A phenylalanine on a helix of the target, a bacterial response regulatory domain-containing protein, marks the site considered here, with leucines and charged side chains nearby.

Target sequence: MKINEDVLLSIPNLLLGEHIKVSLNATGYEVEHVEPKDVPERISEKKWDFVIVDLGAQNPKSIDKFPDLPQSIKTIGLVTHRDARIIPVWKKKGFNCVFRADFFNDPGKFLFPEDG

Starting minibinder, 78 residues: MSKRAKLIIRGAKQFVRQYLNGKIDEDDLRIFLRIVLQMLFKELERTGEITAEQSDYLYNRANEYAKKIVAEAVKIKQ

In silico complex, binder last:
């Protein structure tokens, strides 16, 4: 049974999403892309090695549908400055909120931080 | 040019439009353009329009090309 190596990905921009999926596939991860509306249900359905969700694409009404997640650097919510008012709410849900541009500039920095 | 390459170019133009509409900033635009330019060069290599050597050269300079596009977009917004 494969216990680690699964990624939930929800990035609606097709090119940016593909970029991340291909990068993770190349490092041995199986990536499941999930539409924004399906993330609250799918995030609870298995234990994910990584969760990467563009929180700016989430319907604000869906926040209450998300489970409370354990705090983890592996549960990544991508945000922009336009999301500033809602960032504390997503953090309370358990997302490690990362600026979208920083993440796309160097995804490995956040997914595979250097061994100290 | 392939259909995939045309879609990549359309995506690049969309990022520029997002910048001009204030939805992303200059750093966002530069980073996203670098990514889609790198995707474009690999697609052109795949279709045989450029060689693997040309593709590697362009891939490694994609950030420079992105900066040039950003500079032009900044002039338009001003």
């Amino acid at each position: 049974m494969k216990i680690n190596e699964d990624v939930l990905l929800s990035i609606p921009n097709l090119l940016l999403g593909e970029h991340i999926k291909v990068s993770l596939n190349a490092t041995g991860y199986e990536v499941e892309h999930v539409e924004p509306k399906d993330v609250p249900e799918r995030i609870s359905e298995k234990k994910w090695d990584f969760v990467i969700v563009d929180l700016g694409a989430q319907n604000p009404k869906s926040i209450d549908k998300f489970p409370d997640l354990p705090q983890s650097i592996k549960t990544i919510g991508l945000v922009t400055h336009r999301d500033a008012r809602i960032i504390p709410v997503w953090k309370k849900k358990g997302f490690n909120c990362v600026f979208r541009a920083d993440f796309f500039n160097d995804p490995g920095k956040f997914l595979f931080p250097e061994d100290g | 040019m392939s259909k995939r390459a045309k879609l990549i170019i359309r995506g690049a133009k969309q990022f520029v439009r997002q910048y001009l509409n204030g939805k992303i900033d200059e750093d966002d635009l530069r980073i996203f353009l670098r990514i889609v330019l790198q995707m474009l060069f690999k697609e052109l290599e795949r279709t045989g329009e450029i060689t693997a050597e040309q593709s590697d050269y362009l891939y490694n300079r994609a950030n420079e090309y992105a900066k040039k596009i950003v500079a032009e977009a900044v002039k338009i917004k001003q």

Every structure and every verdict on binding here is computed, not measured.

That phenylalanine is F104. The binder lays helix 2 across it and the target's L15, L16 and H19, while helix 1 reaches the target's N13, L16 and E18. All mutations are in the binder. Each mutant is made from and compared with the current lead, initially the starting design.

## Mutant 1

Q: What do I35→V and V36→W, both in helix 2, do?

A: Predicted binding is far weaker. I35 originally rests against the target's L16, H19 and F104, and V36 against its L15, but the mutant cannot be placed reliably. Valine may leave a gap, or tryptophan may crowd the interface.

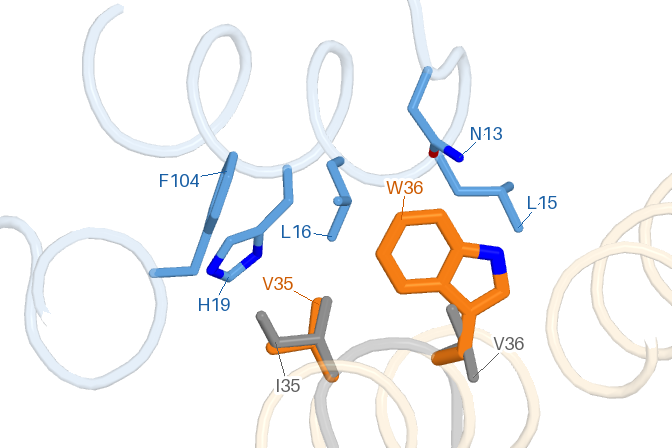
I35→V and V36→W overlaid on the earlier pose, with old side chains gray, new ones orange, and target N13, L15, L16, H19 and F104 blue. Throughout, dashed lines are the polar contacts of just the one model drawn; the discussion ignores those that don't recur across predictions.

## Mutant 2

Q: How does D25→E in the loop fare with I31→V in helix 2?

A: This is a better predicted binder and becomes the current lead. V31 keeps the target's F104 and N105 but releases A101, and position 25 has no consistent partner before or after. The binder's G22 backbone gains a hydrogen bond to target R82. The loop may settle closer, though neither mutation can be credited alone.

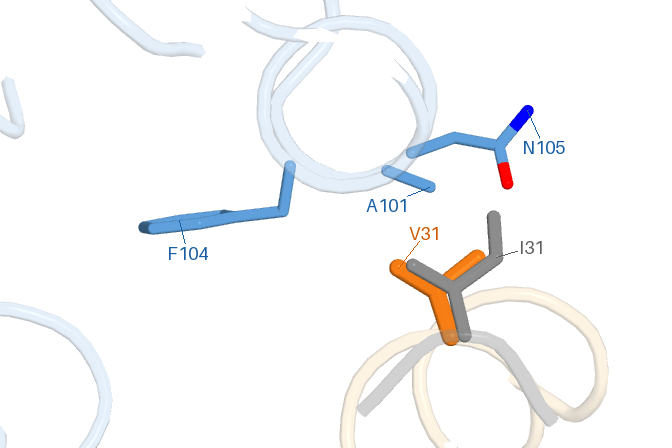
I31→V beside target A101, F104 and N105.

## Mutant 3

Q: What follows from F15→D in helix 1 and M39→F in helix 2?

A: The modelled interface deteriorates sharply. In the current lead, F15 meets target N13 and L16, and M39 meets target L15 and E18; afterwards the docking is uncertain. A charge beside leucine could be responsible, as could a rigid ring replacing flexible methionine.

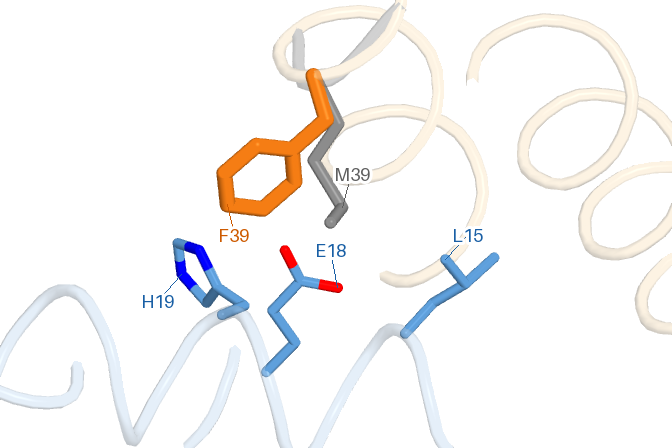
M39→F overlaid on the earlier pose, with target L15, E18 and H19.

## Mutant 4

Q: What about D28→G and I35→H, both in helix 2?

A: Predicted affinity is much lower, and no dependable complex emerges. D28 only grazes target R100 and A101, whereas I35 occupies the largely nonpolar patch by target F104. Polar histidine may suit that patch badly, and glycine may loosen the helix.

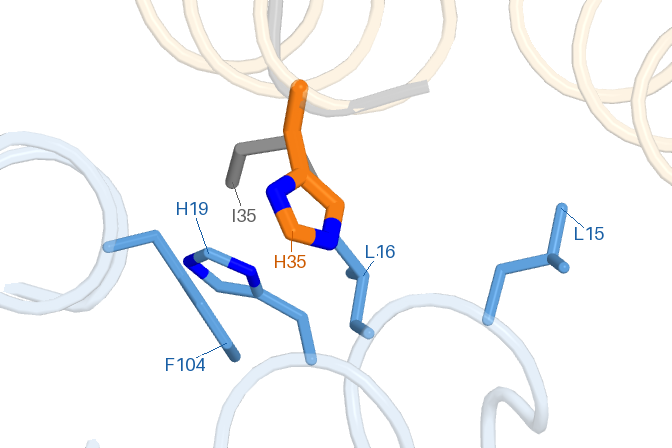
I35→H overlaid on the earlier pose, with target L15, L16, H19 and F104.

## Mutant 5

Q: Helix 2 receives D28→H and R30→W. What happens?

A: The mutant is a far poorer predicted binder, with no settled position on the target. The original residues only skim the surface, D28 at target R100 and A101, R30 at target N105. These contacts explain little, though losing an acid near arginine or adding bulk could matter.

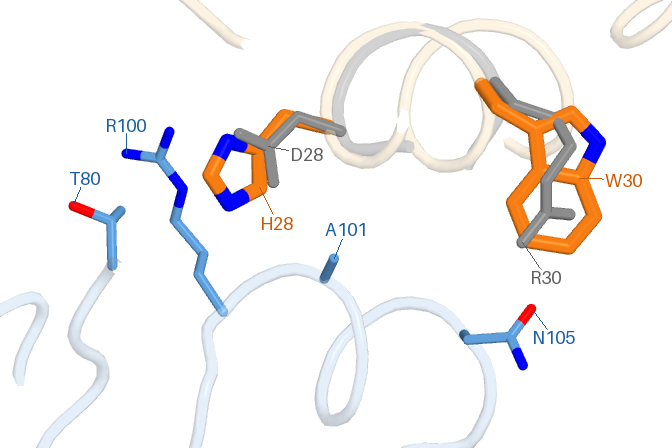
D28→H and R30→W overlaid on the earlier pose, with target T80, R100, A101 and N105.

## Mutant 6

Q: What does I35→N do alone in helix 2?

A: It makes predicted binding much weaker. Isoleucine's fit against target L16, H19 and F104 gives way to an uncertain arrangement. Burying an amide without hydrogen-bond partners is costly, so this position probably needs a hydrophobic side chain.

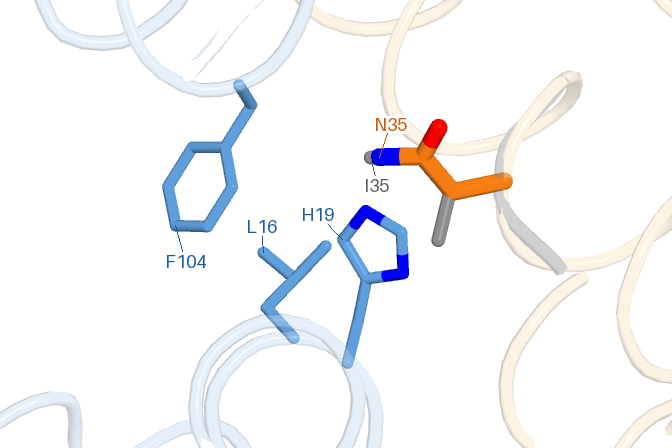
I35→N overlaid on the earlier pose, with target L16, H19 and F104.

## Mutant 7

Q: How does I8→L in helix 1 compare?

A: The modelled interface deteriorates greatly. L8 settles against target L15, which I8 only brushes. However, the binder's V36 and M39 lose that leucine, and M39 also loses target E18. The new contact appears to displace helix 2 from more valuable ones.

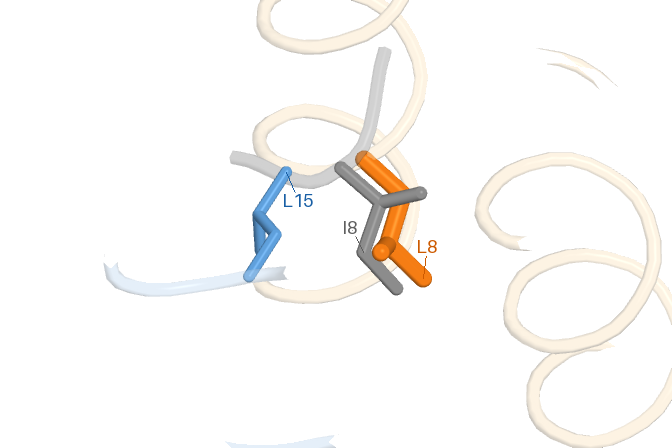
I8→L beside target L15.

## Mutant 8

Q: What results from I24→D in the loop plus V31→L in helix 2?

A: Predicted affinity is far lower, and the binding mode is unresolved. Beforehand, I24 lightly touches target R100, and V31 lies against target F104 and N105. Leucine's different branching may fit poorly, or a charge replacing isoleucine may unsettle the loop.

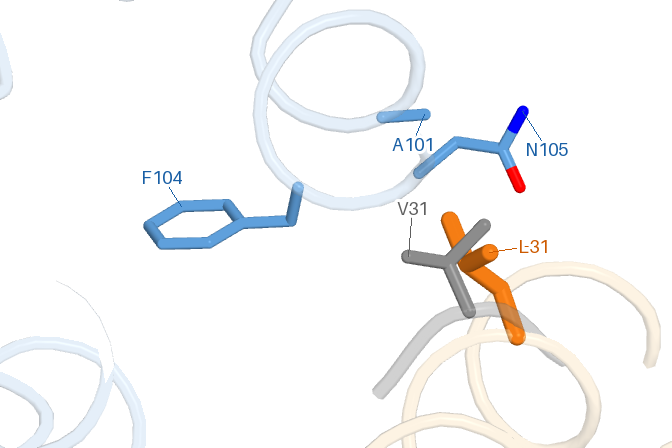
V31→L beside target A101, F104 and N105.

## Mutant 9

Q: And V31→T by itself?

A: It gives a much poorer predicted binder. T31 still meets target F104 and N105, so lost contacts are not the explanation. Threonine resembles valine in shape but trades a methyl for a hydroxyl, which suggests that polarity is unwelcome beside the ring.

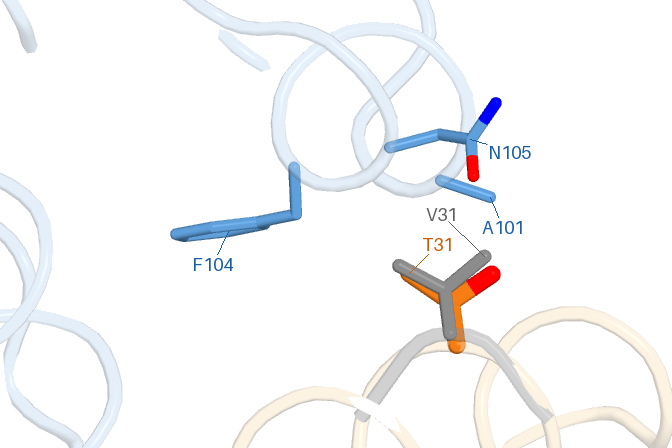
V31→T beside target A101, F104 and N105.

## Mutant 10

Q: What is the effect of R4→W in helix 1 with G22→Y in the loop?

A: Predicted binding weakens greatly. The current lead has a salt bridge from R4 to target E18 and a backbone hydrogen bond from G22 to target R82; the mutant finds no convincing placement. Tryptophan cannot pair charges, and tyrosine may restrict a backbone shape that glycine allows.

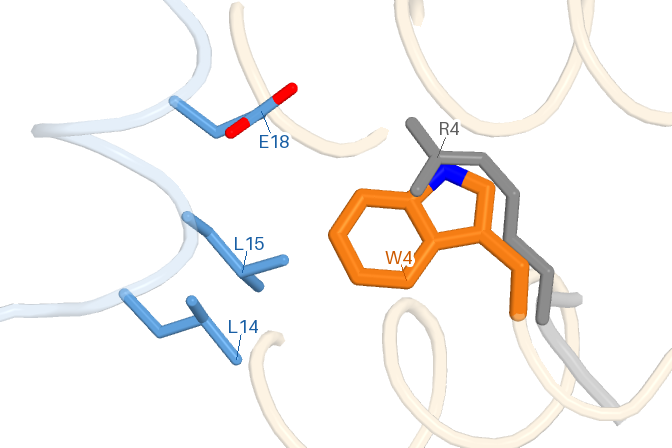
R4→W beside target L14, L15 and E18.

## Mutant 11

Q: How do D28→W and F32→Y in helix 2 turn out?

A: The modelled interface deteriorates severely, leaving the geometry in doubt. F32 nestles among target L16, R100 and F104, where an added hydroxyl may lack room or a partner. Tryptophan could also be too large where D28 just reaches target R100 and A101.

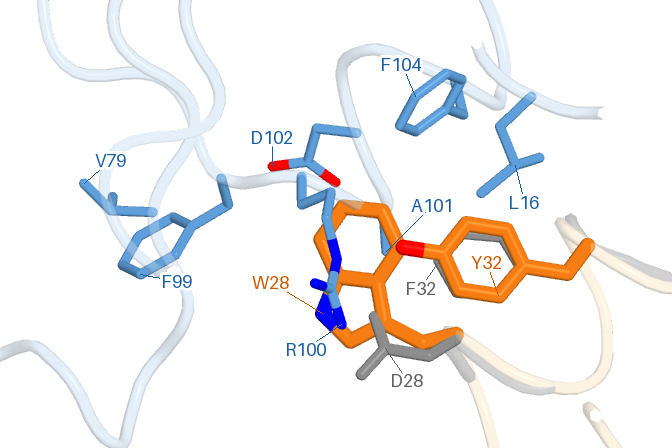
F32→Y and D28→W overlaid on the earlier pose, with target residues including L16, R100, A101 and F104.

## Mutant 12

Q: What does R34→H in helix 2 change?

A: Predicted affinity drops steeply. R34 hydrogen-bonds to the target backbone at F104 and N105, while the histidine version does not dock dependably. The shorter, mostly neutral side chain probably cannot reach those carbonyls.

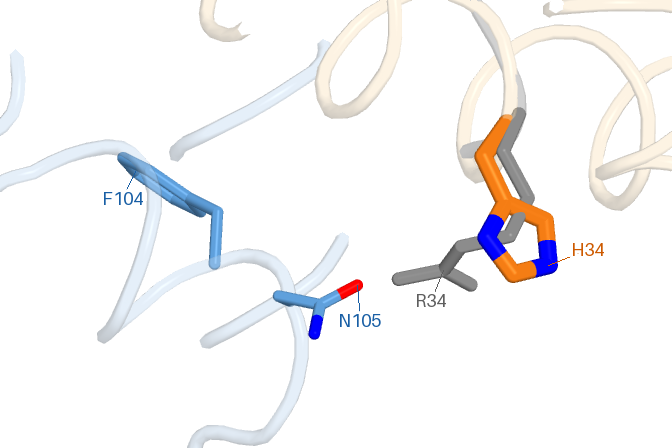
R34→H overlaid on the earlier pose, with target F104 and N105.

## Mutant 13

Q: Suppose R4→N in helix 1 accompanies the loop reversion E25→D. What then?

A: The result is a far poorer predicted binder. R4's salt bridge to target E18 disappears, and N4 finds no lasting partner. D25 grazes target H81, where E25 has no regular contact, and the binder's G22 loses its bond to target R82. Either mutation could contribute.

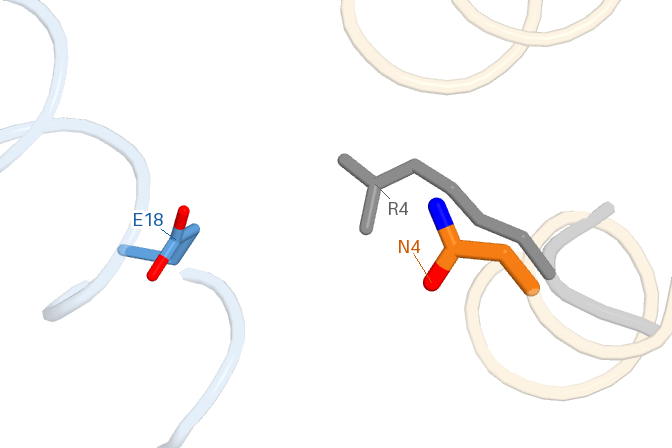
R4→N beside target E18.

## Mutant 14

Q: How does F32→M fare in helix 2?

A: Predicted binding is much weaker, with no trustworthy model of the complex. Methionine is also hydrophobic, so the space among target L16, R100 and F104 seems to call for phenylalanine's broad, flat ring in particular.

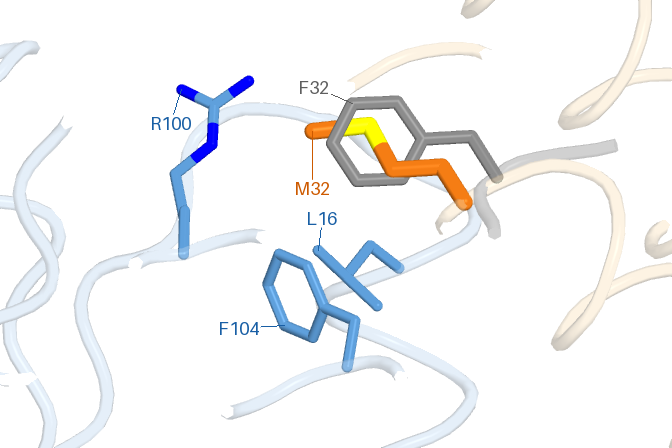
F32→M beside target L16, R100 and F104.

## Mutant 15

Q: What happens with R4→N alone?

A: Predicted affinity is far lower. Short, neutral asparagine gives up the salt bridge to target E18, and the binder's M39 also parts from that glutamate. This mutation is thus damaging without the loop change, probably because the charge pair secures this end of the interface.

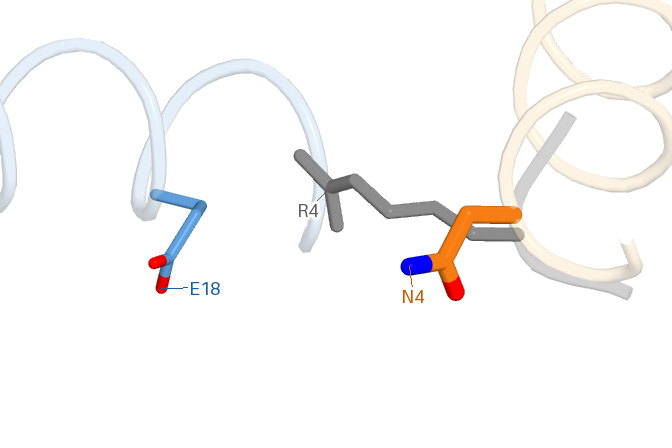
R4→N with target E18.

## Mutant 16

Q: What comes of D28→E in helix 2?

A: The modelled interface improves greatly, and this mutant becomes the current lead. Where D28 hardly reaches target R100 and A101, E28 forms a salt bridge with the arginine and rests on the alanine. The charge is unchanged, so the extra methylene likely supplies the missing reach.

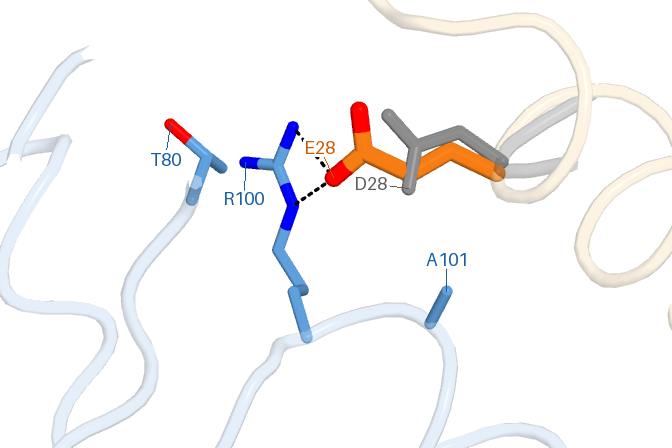
D28→E beside target T80, R100 and A101.

## Mutant 17

Q: What does F15→L do in helix 1?

A: Predicted binding is about the same, and the current lead stays. F15 lies against target N13 and L16, while its leucine replacement only brushes N13. In the binder's loop, E25 gains a hydrogen bond to target T80, and K23 loses the backbone bond it makes to target R82 in the current lead. These shifts may offset each other.

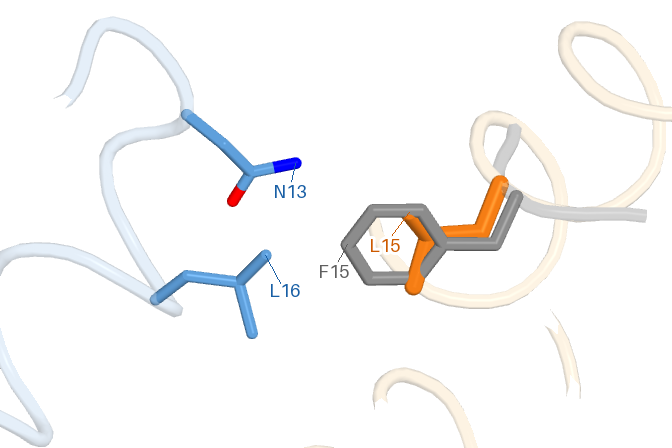
F15→L beside target N13 and L16.

## What the target wants

The best design is mutant 16, carrying D25→E, D28→E and I31→V. It is a far better predicted binder than the start, with a confidently modelled interface.

Final sequence: MSKRAKLIIRGAKQFVRQYLNGKIEEDELRVFLRIVLQMLFKELERTGEITAEQSDYLYNRANEYAKKIVAEAVKIKQ

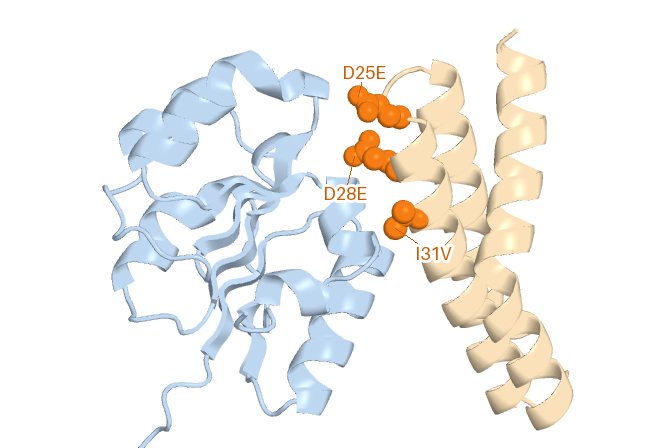
The final complex, with the target pale blue, the binder pale orange, and side chains that differ from the start as orange spheres.

The predictions favor a closely fitted nonpolar face on binder helix 2: valine at 31, phenylalanine at 32 and isoleucine at 35, all around target F104. The binder's V36 and M39 cover target L15, though neither is tested alone, and position 15 accepts phenylalanine or leucine.

Around that core, they favor long charged side chains on the binder: arginine at 4 for target E18, glutamate at 28 for target R100, and arginine at 34 for the target backbone at N105. They argue against polar groups at 31 or 35, methionine in place of the ring at 32, shorter side chains at the charged positions, and leucine at 8, whose gain in contact appears to come at the expense of helix 2.